Scientist: The site on isoform 2 of the rosid co-chaperone p23-2 mixes tryptophans with highly charged loops. How does an antibody Fv cover those greasy rings while satisfying the charges? Numbering is sequential along each chain.

Target: MSRNPEVLWAQRSDKVYLTVALPDAKDISVKCEPQGLFSFSALGAQGERFEFSLELYGKIMTEYRKNVGLRNIIFSIQKEERSWWTRLLKSEEKPAPYIKVDWNKWCDEDEEVNCKS

Starting Fv: VH: EVQLVQSGAEVKKPGSSVKVSCKASGGFFKDLIISWVRQAPGQGLEWMGAILTKLDKTNYAQKFQGRVTITADESTSTAYMELSSLRSEDTAVYYCARAATWNPARRYWGQGTLVTVSS VL: NFMLTQPHSVSESPGKTVTISCTRSSGSIGDRPVQWYQQRPGSAPTTVIYENKARPSGVPDRFSGSIDSSSNSASLTISGLKTEDEADYYCQSLGGSFLTTVFGGGTKLTVL

Here is the predicted structure of the unmutated complex.
Amino acid sequence: MSRNPEVLWAQRSDKVYLTVALPDAKDISVKCEPQGLFSFSALGAQGERFEFSLELYGKIMTEYRKNVGLRNIIFSIQKEERSWWTRLLKSEEKPAPYIKVDWNKWCDEDEEVNCKS
Amino acid sequence: EVQLVQSGAEVKKPGSSVKVSCKASGGFFKDLIISWVRQAPGQGLEWMGAILTKLDKTNYAQKFQGRVTITADESTSTAYMELSSLRSEDTAVYYCARAATWNPARRYWGQGTLVTVSS
Amino acid sequence: NFMLTQPHSVSESPGKTVTISCTRSSGSIGDRPVQWYQQRPGSAPTTVIYENKARPSGVPDRFSGSIDSSSNSASLTISGLKTEDEADYYCQSLGGSFLTTVFGGGTKLTVL
Repeated sequence: MSRNPEVLWAQRSDKVYLTVALPDAKDISVKCEPQGLFSFSALGAQGERFEFSLELYGKIMTEYRKNVGLRNIIFSIQKEERSWWTRLLKSEEKPAPYIKVDWNKWCDEDEEVNCKS
Repeated sequence: EVQLVQSGAEVKKPGSSVKVSCKASGGFFKDLIISWVRQAPGQGLEWMGAILTKLDKTNYAQKFQGRVTITADESTSTAYMELSSLRSEDTAVYYCARAATWNPARRYWGQGTLVTVSS
Repeated sequence: NFMLTQPHSVSESPGKTVTISCTRSSGSIGDRPVQWYQQRPGSAPTTVIYENKARPSGVPDRFSGSIDSSSNSASLTISGLKTEDEADYYCQSLGGSFLTTVFGGGTKLTVL
């Protein structure tokens, strides 16, 4: 039986940040499809399985950057078209509880120059 | 279903302040954007500001900066807009509107609160 | 930091079709989703279109929205006009912050 890790998100005009709160993750597997599918799986420190799959608002490139830290994994997912998304997911329904806004990375469009990564 | 119910009409004198309430029932108050919009008689809709209830983060229209204060009280699921130093041109219907943070383009409106400023 | 410009008024006969324009002054109209609100006299605004062309439940399909990048505008089209459609109509976009709202000046629709 698998679990969902906490996922924090934020965006820029050209990318989406997903921060996966999973310490000491092993066997990380990612599926990143142009129509906006982003799927993740990994093993936690005790071998337990964590996974999630998101249907993102817009199209994405299959290229992404991954930064594996001690407490989390930060994905930088390139958008196919430069735009500010209205929401993270294609669905208008409330996201699952494990998906939360990353207010620390949050940047408004009119302040993007000051939010450089 | 989240509904917005606003406080009743008020008559105020110039130089005073008004505080309009907006109660959000039937929903998750912490996940809302509450906007305040006014409409003077015969005029269009004028955005005043908004609050992100999760963080108590506000943004105000420049015209109202320094006179408007928007707050939120999670324990009562109520947002407030206070406008100070009232003038006759502040006579208007004041609306609150809400959207969920995950769907900010989909907005729902309160019934409006008439504020009349007269000597 | 942009403006949305609407015609002050439009009129048309029952059963006909009217289009209300909403022109964005700077940046692309497609950069932010456009909403349309109907306001009847004495009432709060209600949404007839959001995200350019989506209709809330209960809004008839004779209301439609569109975007035109060449004129940098959005349009609300109302076909099969009824006398009950007589109202003020406002377009709206989110501003540079998702906490910021930009409204058009409003259009009075008269059904003659």

Colleague: All the structures and binding outcomes here are computed, not measured.

Scientist: What does heavy-chain W102R + light-chain R32H do?

Colleague: It scores far below the start. In CDR-H3, heavy-chain Trp102 lies against target Glu93, Lys94 and Pro95. In CDR-L1, light-chain Arg32 touches target Trp84 and forms a salt bridge with Glu109. Losing the broad ring or the dependable charge could hurt, but the mutant has no reliable pose to inspect.

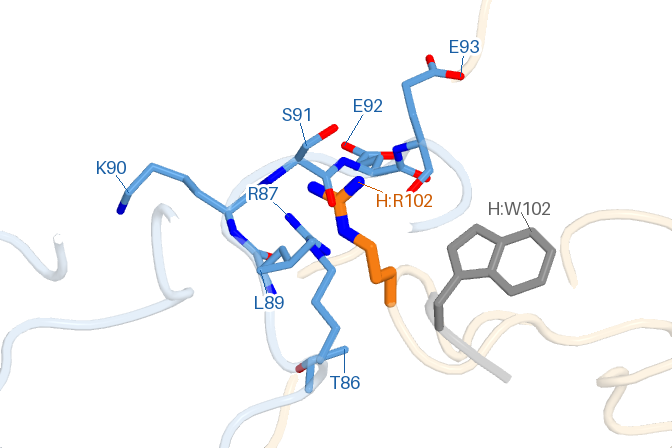
Heavy-chain W102R is overlaid on the earlier pose near target Glu92 and Glu93, with the old side chain gray, the new orange and target residues blue. In every panel, a dashed line is a polar contact in that particular model; only those that persist from model to model count as bonds in the text.

Scientist: And heavy-chain L55M with light-chain R32G + E51Y + S97G?

Colleague: Predicted binding is greatly reduced, and the placement is uncertain. The original side chains supply packing against target Trp103, salt bridges to Glu109 and Arg87, and a hydrogen bond to Asp108. No single change can be blamed, and the start remains the baseline.

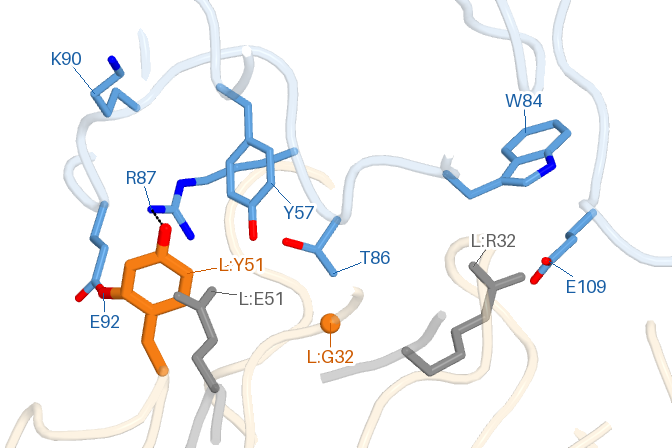
Light-chain E51Y + R32G appears with target Trp84, Arg87 and Glu109.

Scientist: What about heavy-chain T101I?

Colleague: It comes out far ahead in the prediction and becomes the baseline. Neither side chain at this CDR-H3 position touches the target consistently in this comparison, so the contacts leave the gain unexplained.

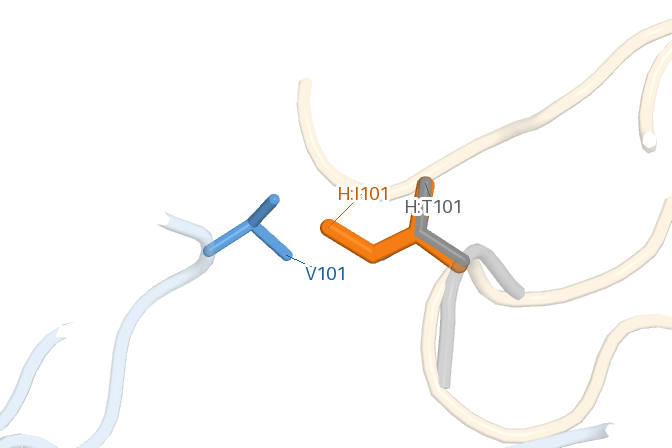
Heavy-chain T101I is shown with target Val101.

Scientist: Suppose we add heavy-chain K54I + light-chain F98K?

Colleague: That mutant is expected to be a much stronger binder, and both changes carry forward. In CDR-H2, heavy-chain Lys54 only grazes target Trp103, whereas isoleucine rests against it, a plausible hydrophobic match. In CDR-L3, light-chain Phe98 contacts target Trp103 and Trp106; lysine instead touches Thr86 and hydrogen-bonds to the Trp85 backbone. Either change could account for the gain.

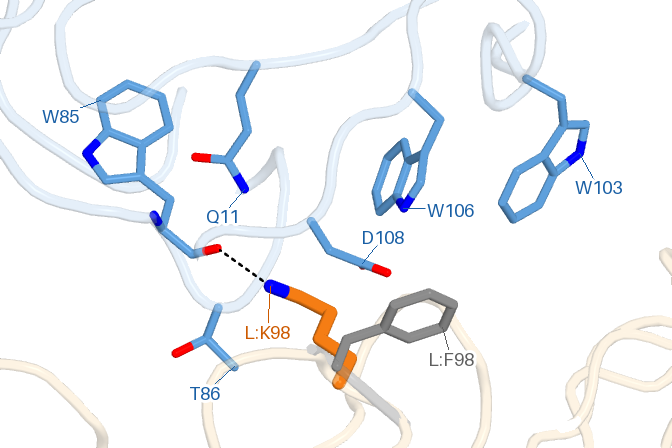
Light-chain F98K is drawn among target Trp85, Thr86, Trp103 and Trp106.

Scientist: How does light-chain G30R fare?

Colleague: Predicted binding is essentially unchanged, so the baseline stays. Neither glycine nor arginine makes a lasting target contact from this CDR-L1 position.

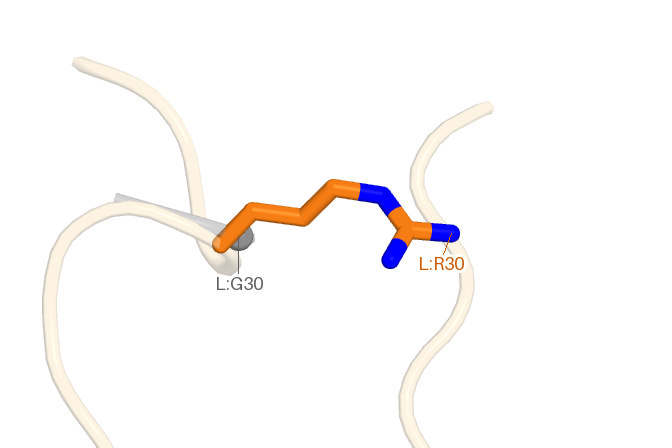
Light-chain G30R is shown with no target residue close enough to draw.

Scientist: And heavy-chain K57Y + P104L with light-chain G30R + R32K?

Colleague: This scores above the baseline and replaces it. Heavy-chain position 57 trades a salt bridge with target Asp108 for packing against Trp106. Heavy-chain Leu104 keeps the contact with target Thr86 and adds a backbone hydrogen bond, perhaps because leucine has the amide hydrogen that proline lacks. Light-chain Arg30 now pairs with target Glu81, while light-chain Lys32 preserves the bridge to Glu109 and touches Trp84. Heavy-chain Leu52 and Leu55 also reach target Trp106, although CDR-H3 loses hydrogen bonds to Arg87 and Glu92. The credit belongs to the set.

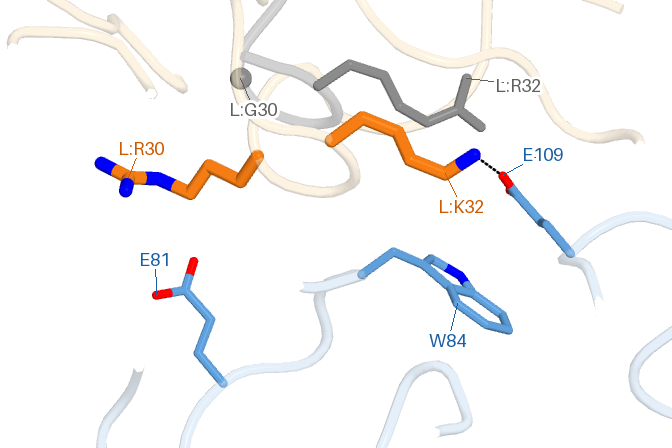
Light-chain R32K + G30R appears with target Glu81, Trp84 and Glu109.

Scientist: What happens with heavy-chain I54F?

Colleague: It falls far behind in the prediction. Phenylalanine still meets target Trp103, but heavy-chain Leu52, Leu55 and Tyr57 all lose target Trp106. The bulkier ring may keep the loop from seating against both tryptophans.

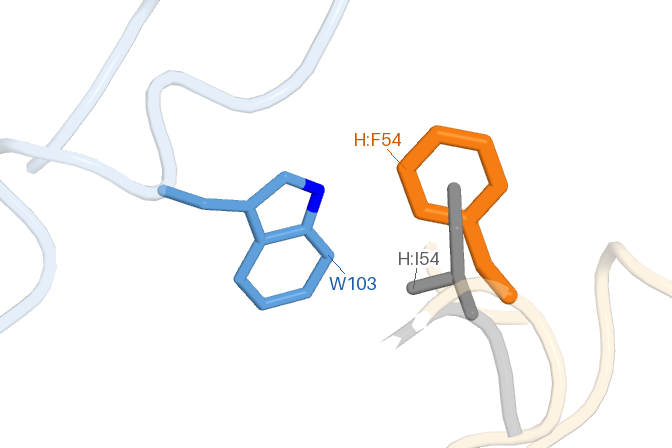
Heavy-chain I54F is shown beside target Trp103.

Scientist: And light-chain K98I?

Colleague: It scores about level, so lysine stays. Both residues contact target Trp106 and make a backbone hydrogen bond with Asp108. Isoleucine exchanges packing against Cys107 and Asp108 for Trp103, while CDR-H2 loses Trp106. Gains and losses may cancel.

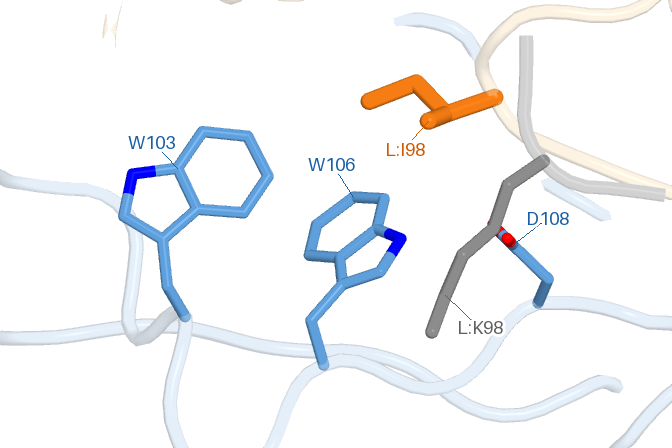
Light-chain K98I appears with target Trp103, Trp106 and Asp108, the old binder overlaid on the new pose.

Scientist: What of heavy-chain L55Y + R106I with light-chain P33Q + K98N?

Colleague: A much weaker binder is expected, with no dependable pose. The changes remove heavy-chain Arg106, which pairs with target Glu92, and alter residues lying against target Thr86, Trp103 and Trp106. Their effects cannot be separated.

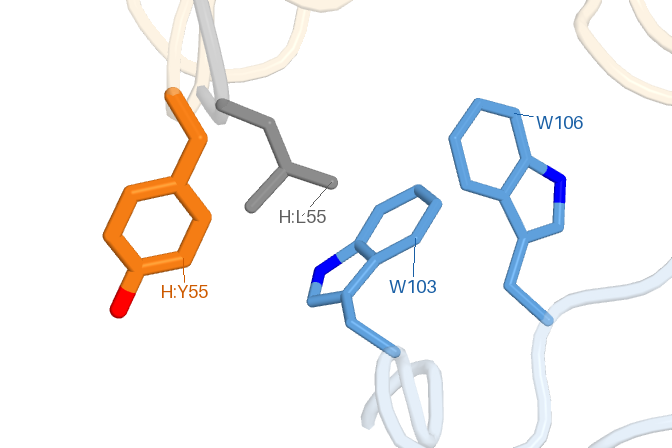
Heavy-chain L55Y is overlaid on the earlier pose beside target Trp103 and Trp106.

Scientist: How about heavy-chain L52R alone?

Colleague: Predicted binding is sharply reduced. Leucine nestles against target Trp103 and Trp106, and the mutant cannot be placed with confidence. Arginine can stack on aromatic rings, but its length and charge probably fit poorly in this hydrophobic cluster.

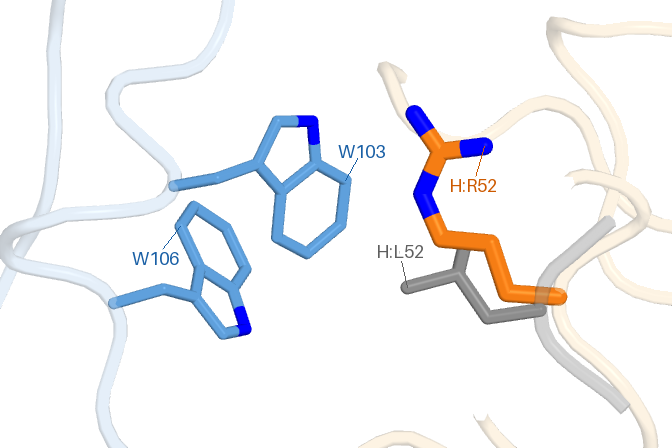
Heavy-chain L52R is drawn with target Trp103 and Trp106.

Scientist: And light-chain P33M + S97I?

Colleague: It scores below the baseline. Methionine keeps target Thr86 and adds target Tyr57. Isoleucine reaches target Val101, Trp103 and Trp106 but gives up serine's hydrogen bond to Asp110, and light-chain Gly96 loses its backbone bond to Glu109. The extra packing may not repay those polar losses.

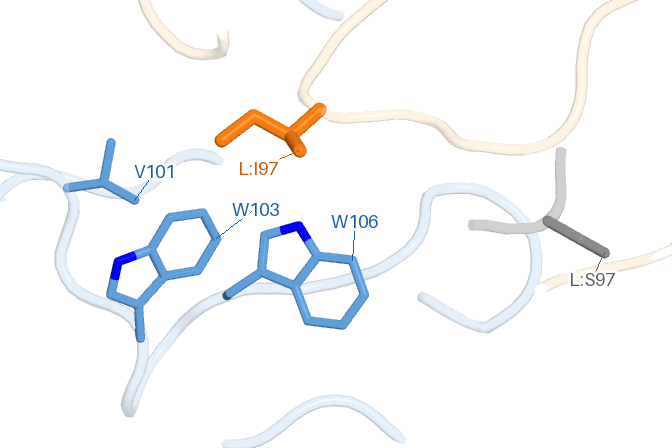
Light-chain S97I appears with target Val101, Trp103 and Trp106, the old binder overlaid on the new pose.

Scientist: What does light-chain E51V do?

Colleague: The prediction is roughly a tie, and the baseline holds. This CDR-L2 glutamate touches target Tyr57, hydrogen-bonds to Thr86 and pairs with Arg87, all of which valine merely brushes. Glutamate also sits near target Glu92, so relief from repulsion may offset the loss.

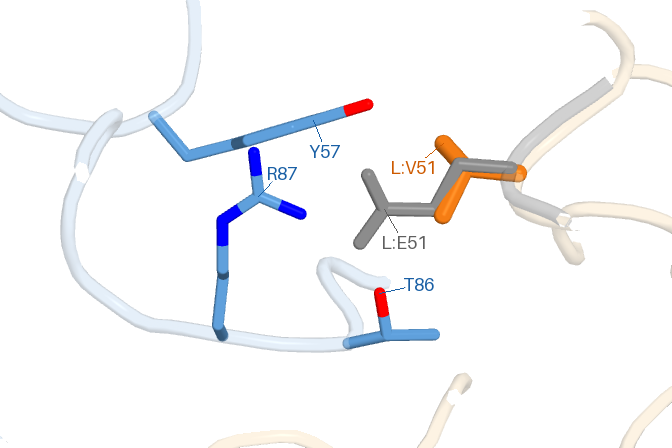
Light-chain E51V is shown with target Tyr57, Thr86 and Arg87.

Scientist: And heavy-chain I54V + light-chain D31Y?

Colleague: Predicted binding is reduced. Valine still contacts target Trp103. Tyrosine keeps the backbone bond to target Trp84, adds packing against Arg82 and removes a negative charge near Glu109. Elsewhere, heavy-chain Leu55 loses target Trp106 and light-chain Lys98 loses target Cys107, which may explain the drop without telling us which change causes it.

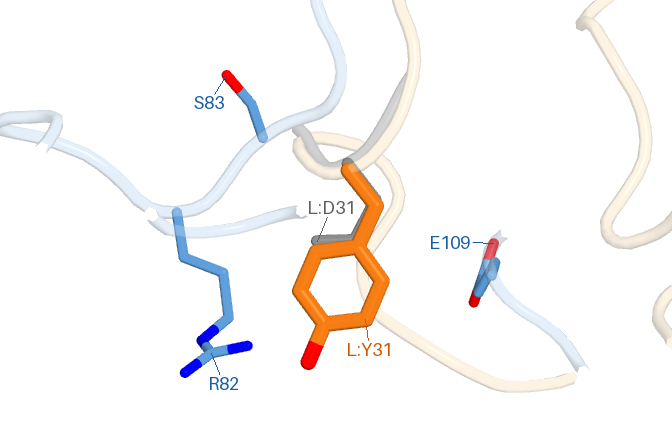
Light-chain D31Y is drawn with target Arg82, Ser83 and Glu109.

Scientist: What about heavy-chain W102Y with light-chain D31L + K32R + A54R?

Colleague: It comes out about even with the baseline in the prediction. Tyrosine covers target Glu93, Lys94 and Pro95 as tryptophan does, and light-chain Arg32 retains lysine's contacts. Light-chain Leu31 sheds the repulsion with target Glu109 and gains Arg82 and Ser83, but light-chain Arg54 brings positive charge near target Arg87. These effects may balance.

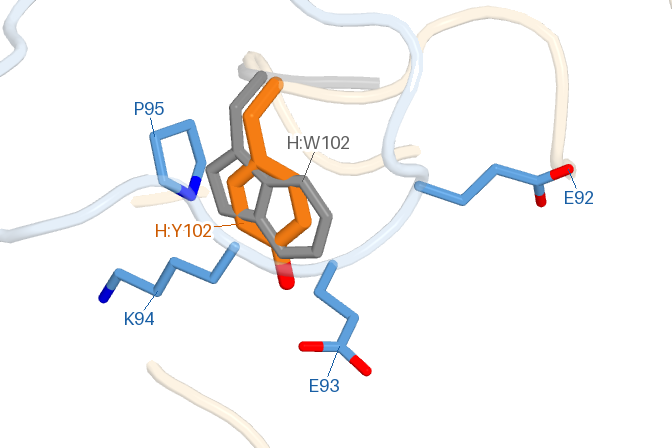
Heavy-chain W102Y appears beside target Glu92, Glu93, Lys94 and Pro95.

Scientist: Which design is best overall?

Colleague: The one carrying heavy-chain K54I + K57Y + T101I + P104L and light-chain G30R + R32K + F98K. It is expected to be a much stronger binder than the start, and its interface is confidently modelled.

Its sequence: VH: EVQLVQSGAEVKKPGSSVKVSCKASGGFFKDLIISWVRQAPGQGLEWMGAILTILDYTNYAQKFQGRVTITADESTSTAYMELSSLRSEDTAVYYCARAAIWNLARRYWGQGTLVTVSS VL: NFMLTQPHSVSESPGKTVTISCTRSSGSIRDKPVQWYQQRPGSAPTTVIYENKARPSGVPDRFSGSIDSSSNSASLTISGLKTEDEADYYCQSLGGSKLTTVFGGGTKLTVL

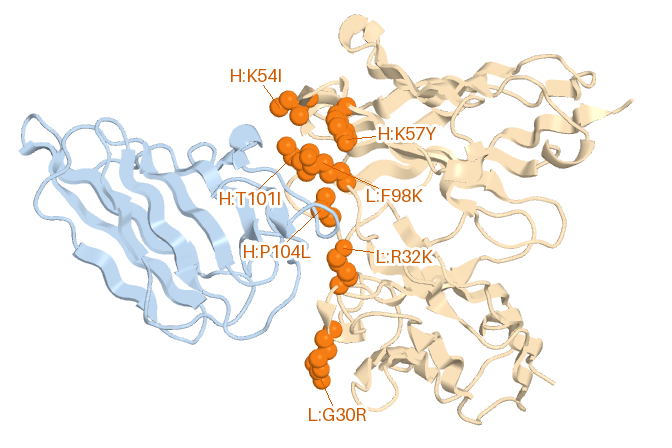
The whole complex shows the target in pale blue and the binder in pale orange, with side chains that differ from the start as orange spheres.

Scientist: So what does this target want from a binder?

Colleague: The predictions favor a fitted hydrophobic surface over target Trp103 and Trp106: heavy-chain Leu52, Ile54, Leu55 and Tyr57, plus Ile101, which touches Trp103 in the final model. They also favor an aromatic ring at heavy-chain 102 against target Glu93 through Pro95, and heavy-chain Leu104 against target Thr86. Around these, positive side chains meet target glutamates: light-chain Lys32 or Arg32 with Glu109, light-chain Arg30 with Glu81, and heavy-chain Arg106 with Glu92. Many of these preferences rest on grouped changes.

Light-chain 51 tolerates valine, and light-chain 98 takes lysine or isoleucine. The clearest things to avoid are arginine at heavy-chain 52 and phenylalanine at heavy-chain 54. More tentatively, the predictions favor keeping the hydrogen bonds from light-chain Gly96 and Ser97 to target Glu109 and Asp110 over trading them for more packing.